Mutating an antibody Fv against HspQ

The target was the heat shock protein HspQ from Alphaproteobacteria, possibly just one domain of it. Its sequence: MQFSETKFYIGQIINHKRFNYRGVIIDVDLSYSGTEEWYLKMAKSKPSKEQPWYYVIVNNSEIETYVAESNINIDRTGLPINHPQIYTYFDDLTSEGYILKNNNLT

The site combined a helix, several strands and nearby loops. The antibody Fv began as follows: VH: EVQLVESGGGLVQPGGSLRLSCAASGFTYNIYFMHWVRQAPGKGLEWLGEIIFIDGDTDYADSVKGRFTISADTSKNTAYLQMNSLRAEDTAVYYCARNVIYRFRILIKYWGQGTLVTVSS VL: DIQMTQSPSSLSASVGDRVTITCRASQDIYNYLAWYQQKPGKAPKLLIYSTSKLQSGVPSRFSGSGSGTDFTLTISSLQPEDFATYYCQQDYYFRPTFGQGTKVEIK

The helix carried Glu37, Trp38, Lys41 and Met42, the strands Tyr21, Tyr55 and Ile63 to Tyr66, and the loops Phe19, Lys44 and Glu62. Antibody residues are marked VH or VL and numbered sequentially along each chain; unmarked residues are the target's.

Every structure and effect described here was computed, not measured. Each mutant was made from, and compared with, the incumbent, the best design up to that point.

The mutant VH Y29F/VL Y93S came out ahead in the prediction and became the incumbent. VH Tyr29 in CDR-H1 had grazed the loop around Asn60, and the phenylalanine found no steady partner. In CDR-L3, VL Ser93 only brushed Glu37, where tyrosine had rested against it. New hydrogen bonds, from VH Tyr32 to the Glu62 backbone and from the VL Phe94 backbone to Glu37, may explain the gain, though neither mutation could be credited alone.

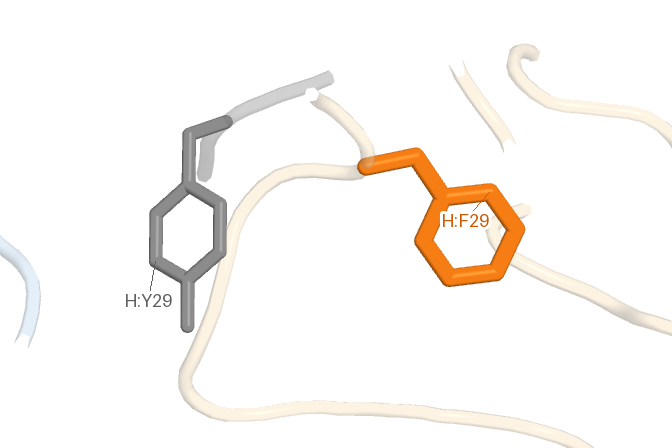
VH Y29F, with the old binder laid onto the new pose and no target residue near enough to draw; close-ups show old side chains gray, new ones orange and target residues blue. Only one of the repeated predictions is pictured each time, with dashes for its possible hydrogen bonds; a bond that most other predictions lack is treated as absent in the text.

VL Y92H/F94N was predicted to be tolerated, ranking about level, and the incumbent stayed. VL position 92 skimmed Glu37 with either ring. VL Asn94 gave up the phenylalanine's contacts with Glu37, Trp38 and Lys41 but made a backbone hydrogen bond to Lys41. Fresh packing of VH Ile106 on Lys41 and VL Tyr32 on Thr35 perhaps compensated.

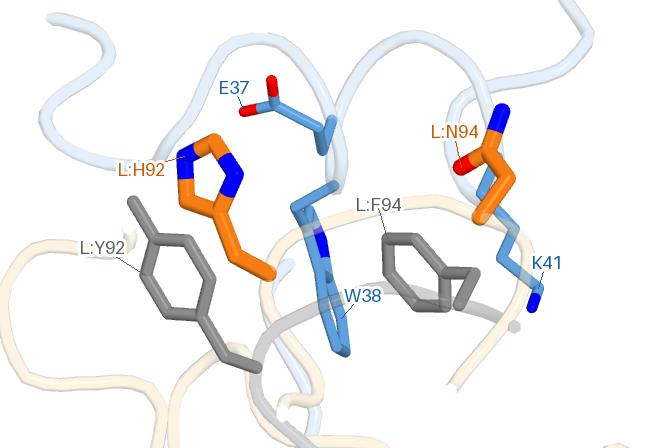
VL Y92H/F94N beside Glu37, Trp38 and Lys41.

VH V100L/VL F94Y came out behind in the prediction. VH Leu100 in CDR-H3 lay against Glu62 as valine had, and VL Tyr94 kept the same helix neighbors. However, the hydrogen bonds from VL position 94 to Glu37 and from VH Tyr32 to Glu62 disappeared. Either larger side chain might have disturbed the fit.

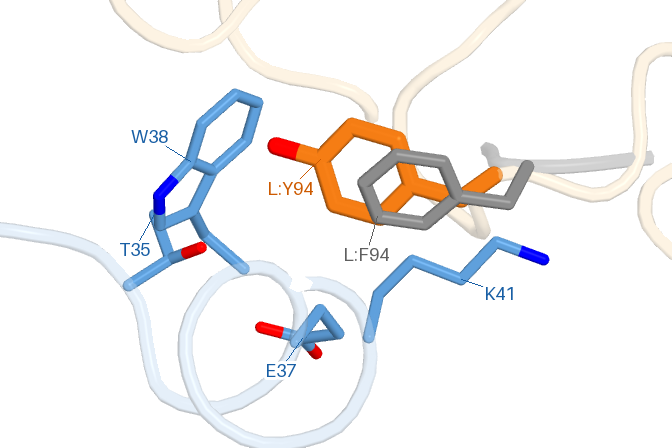
VL F94Y with Thr35, Glu37, Trp38 and Lys41.

VH Y32R was predicted to be severely damaging. The CDR-H1 tyrosine had lain against Ser61 and Ile63 while hydrogen bonding to the Glu62 backbone. With arginine, the antibody could not be placed reliably. A flexible, charged side chain was apparently a poor substitute for that ring, despite the glutamate nearby.

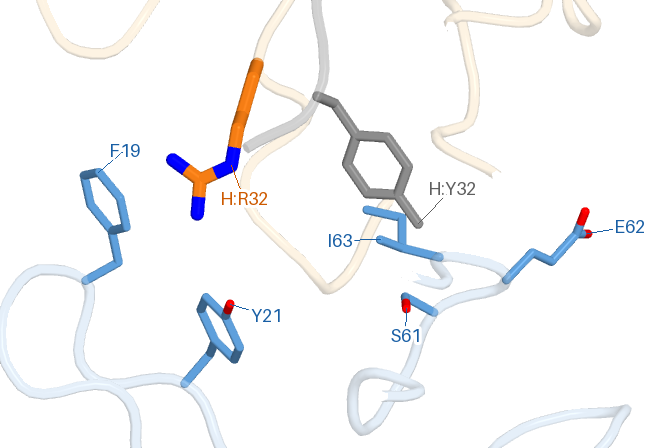
VH Y32R near Phe19, Tyr21 and Ser61 to Ile63.

In CDR-H2, VH I54A/D57V came out behind in the prediction. VH Ala54 still reached Phe19, with less hydrophobic surface than isoleucine, while VH Val57 could not maintain the aspartate's salt bridge to Lys44. VH Tyr32 also lost its bond to Glu62. These losses seemed to outweigh extra CDR-H1 packing on Phe19 and a new backbone bond to Glu64.

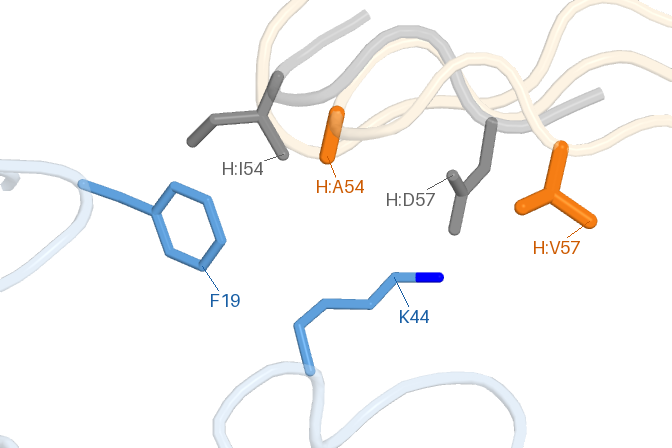
VH I54A/D57V with Phe19 and Lys44.

VH V100L/Y110S was predicted to be damaging. Both original CDR-H3 residues had pressed against Glu62, and the tyrosine had also hydrogen bonded to it. The mutant had no dependable pose, so its contacts could not be read. Serine may have been too short, although VH V100L had now featured in two setbacks.

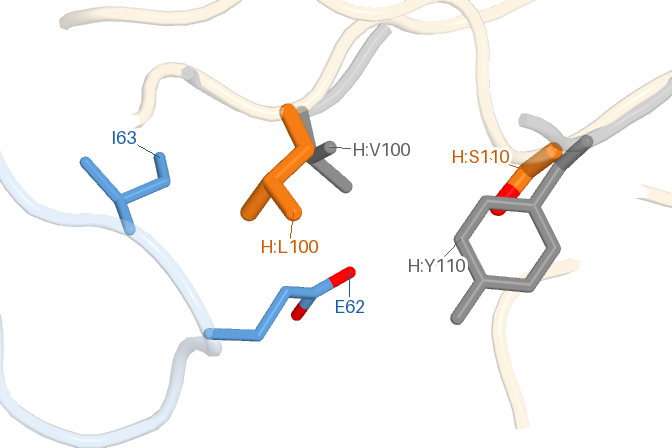
VH V100L/Y110S next to Glu62 and Ile63.

VH Y110H was predicted to be tolerated, with no clear change, and was not adopted. Histidine lost the tyrosine's packing on Glu62 but preserved the hydrogen bond, suggesting that a donor able to reach the glutamate mattered more than ring size.

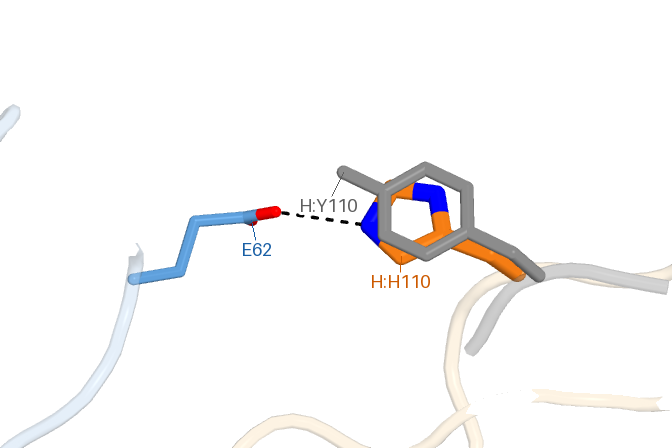
VH Y110H beside Glu62.

VH F104L/VL F94L was predicted to be advantageous and took over as the incumbent. VH Leu104 in CDR-H3 stayed among Trp38, Tyr55 and Tyr66, exchanging Gly34 for Thr65. VL Leu94 let go of Trp38 but kept its packing on Glu37 and Lys41 and its backbone bond. Smaller hydrophobic side chains may have settled more easily against this aromatic patch and the helix, though their contributions were not separated.

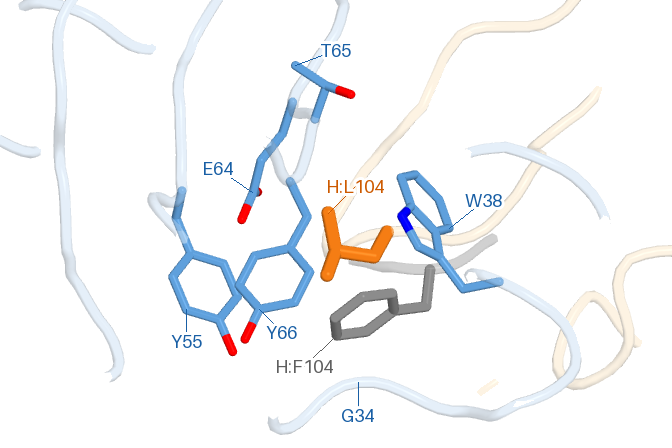
VH F104L among Gly34, Trp38, Tyr55 and Glu64 to Tyr66.

VH N99W came out far behind in the prediction. Neither residue at this CDR-H3 position held a steady target contact. Elsewhere, VH Phe33 came off Lys41, while VH Arg103 picked up Tyr55 and a salt bridge to Asp27. The bulky indole probably did its harm indirectly, by reshaping the loop.

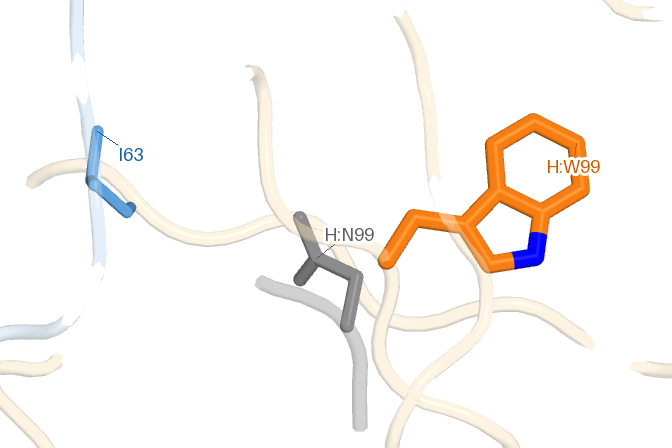
VH N99W near Ile63.

VH D57Y/L104F was predicted to be damaging. VH Tyr57 merely grazed Lys44 where aspartate had formed a salt bridge, and VH Phe104 resumed its original contacts. CDR-H3 gained some packing, but VH Tyr32 lost its hold on Ser61 and Glu62. The result fitted a preference for an acid facing Lys44, for leucine beside Trp38, or both.

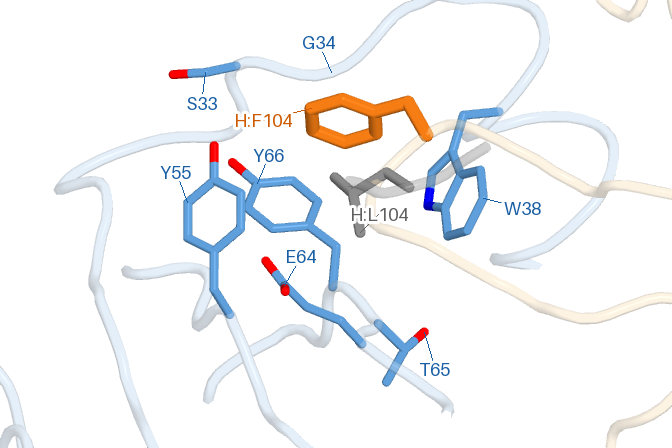
VH L104F with Ser33, Gly34, Trp38, Tyr55 and Glu64 to Tyr66.

The prediction put VH Y32N/V100R far behind. VH Asn32 retained Ile63 but lost Ser61 and the bond to Glu62. VH Arg100 formed no salt bridge with Glu62 and forfeited the valine's packing. New contacts further along CDR-H3 evidently did not make up for this, and once again an added positive charge failed to pay off near that glutamate.

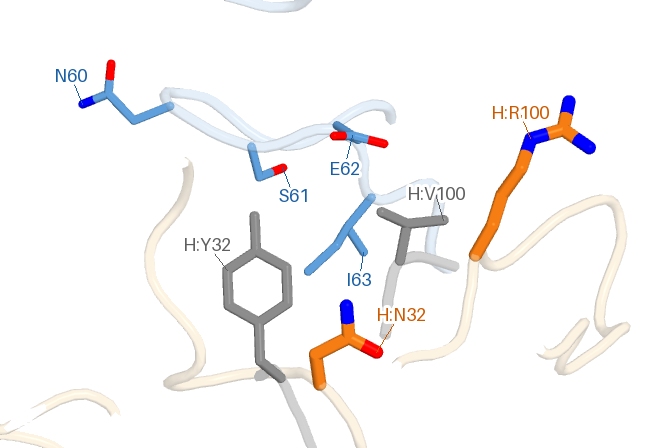
VH Y32N/V100R along Asn60 to Ile63.

VH R103G came out far ahead in the prediction, giving a new incumbent. The arginine's salt bridge to Glu64, present at the start, was already absent in the previous incumbent, leaving a backbone hydrogen bond. Glycine bonded to Glu64 backbone to backbone. VH Leu104 gained Gly34, VH Ile106 gained Met42 and VL Tyr92 gained Thr35, although contacts with Ser61 to Ile63 thinned. Removing the long side chain likely let CDR-H3 seat more closely along the strand.

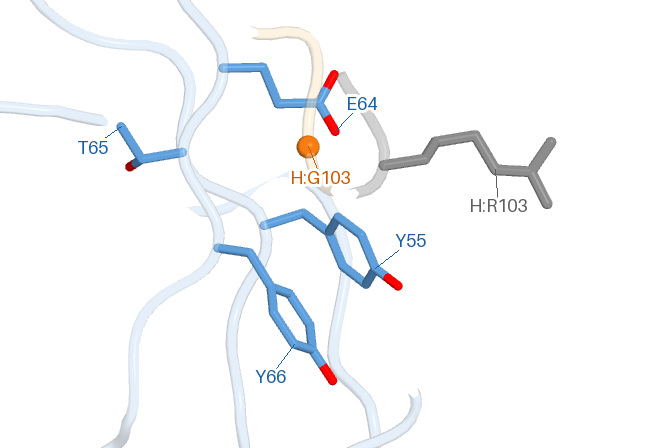
VH R103G, with the old binder laid onto the new pose, beside Tyr55 and Glu64 to Tyr66.

VH Y102L was predicted to be advantageous and was carried forward. Tyrosine and leucine alike only skirted Glu62 and Glu64 from CDR-H3, and the mutant actually lost VH Tyr32's packing on Ile63 and a salt bridge between VH Arg98 and Glu62. The contacts did not explain this gain.

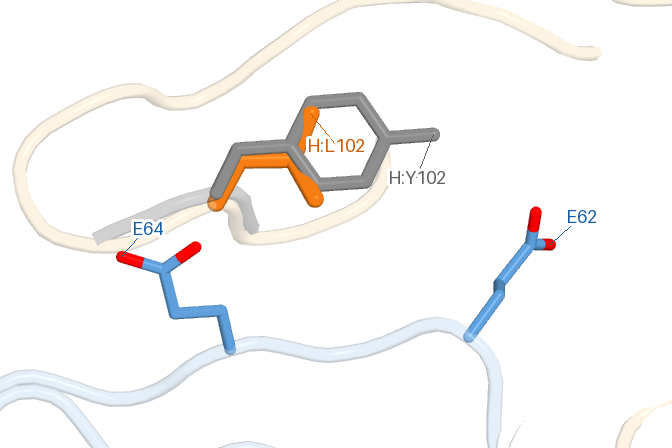
VH Y102L near Glu62 and Glu64.

VH D55Y/K109G came out behind in the prediction. In CDR-H2, VH Tyr55 leaned on Lys44 in place of a salt bridge, and in CDR-H3, VH Gly109 abandoned the lysine's salt bridge to Glu62. VH Val100 also slipped off Glu62, and VL Leu94 off Trp38, which it had regained. Lost charge pairing was the likely cost, on either side or both.

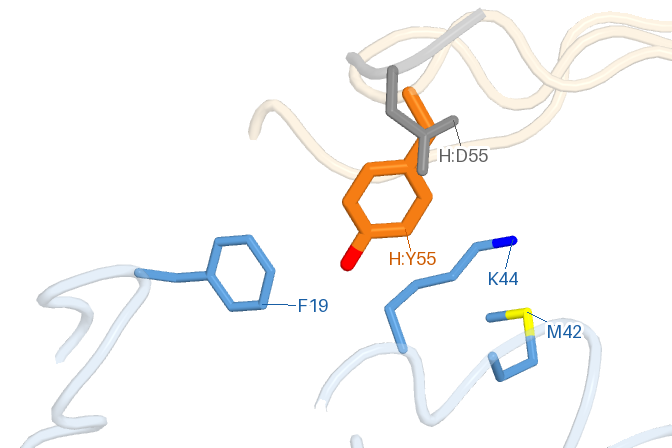
VH D55Y with Phe19, Met42 and Lys44.

VH L104G was predicted to be highly damaging. The leucine had nestled against Gly34, Trp38 and Tyr66, with a backbone hydrogen bond to Trp38, and without it no convincing pose emerged. Since phenylalanine had also filled this spot, the patch appeared to need a substantial hydrophobic side chain.

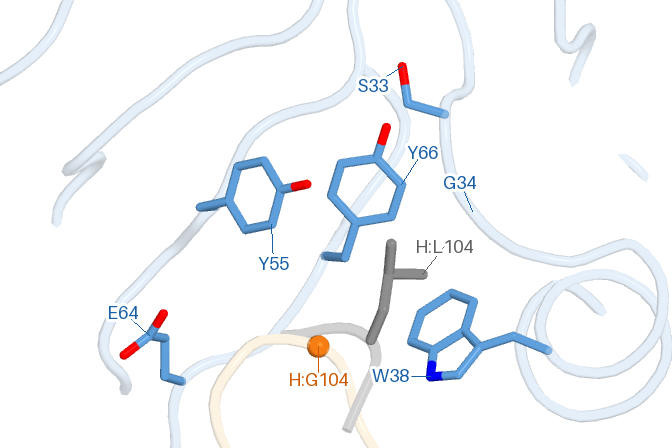
VH L104G among Ser33, Gly34, Trp38, Tyr55, Glu64 and Tyr66.

VH G103S/VL Y92S came out well behind in the prediction, a large loss. VH Ser103 kept the backbone bond to Glu64, added another hydrogen bond to it and touched Tyr55, while VL Ser92 lost the tyrosine's contact with Thr35. Even a small side chain may have strained CDR-H3, or the missing ring may have been responsible.

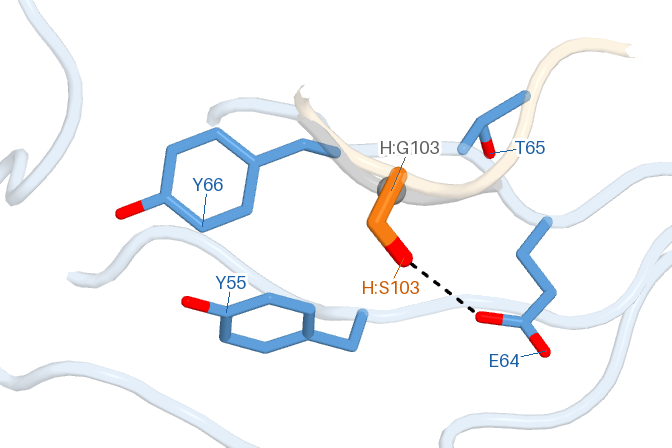
VH G103S beside Tyr55 and Glu64 to Tyr66.

The best design overall carried VH Y29F/Y102L/R103G/F104L and VL Y93S/F94L. It came out far ahead of the start in the prediction, with a confidently modelled interface. Its sequences: VH: EVQLVESGGGLVQPGGSLRLSCAASGFTFNIYFMHWVRQAPGKGLEWLGEIIFIDGDTDYADSVKGRFTISADTSKNTAYLQMNSLRAEDTAVYYCARNVILGLRILIKYWGQGTLVTVSS VL: DIQMTQSPSSLSASVGDRVTITCRASQDIYNYLAWYQQKPGKAPKLLIYSTSKLQSGVPSRFSGSGSGTDFTLTISSLQPEDFATYYCQQDYSLRPTFGQGTKVEIK

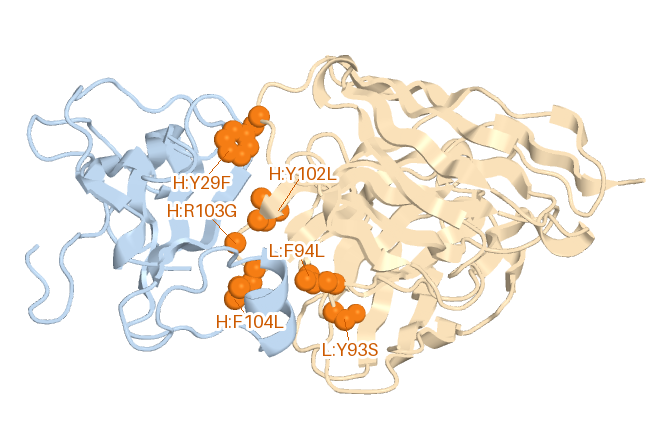
The whole final complex, with the target pale blue, the binder pale orange and side chains that differ from the start as orange spheres.

The predictions favored a CDR-H3 that paired its backbone with Glu64 through VH Ile101 and VH Gly103, and set a hydrophobic residue, VH Leu104, against Trp38 and Tyr66. VH Phe33, VH Ile106 and VL Leu94 covered the helix, while VH Phe29 ended up against Tyr21, Val58 and Ile63. Favored designs also kept acids at VH 50, 55 and 57 for Lys41 and Lys44, and met Glu62 with VH Val100, VH Lys109 and a tyrosine or histidine at VH 110.

The predictions argued against bulk at VH 99, arginine at VH 103, glycine at VH 104 and replacing VH Tyr32 with arginine. Less certainly, since those mutations came in pairs, they discouraged enlarging VH Val100 or giving up the salt bridges. Overall, they favored compact hydrophobic side chains around a closely fitted loop, with the existing charge pairs at Lys41, Lys44 and Glu62 left in place.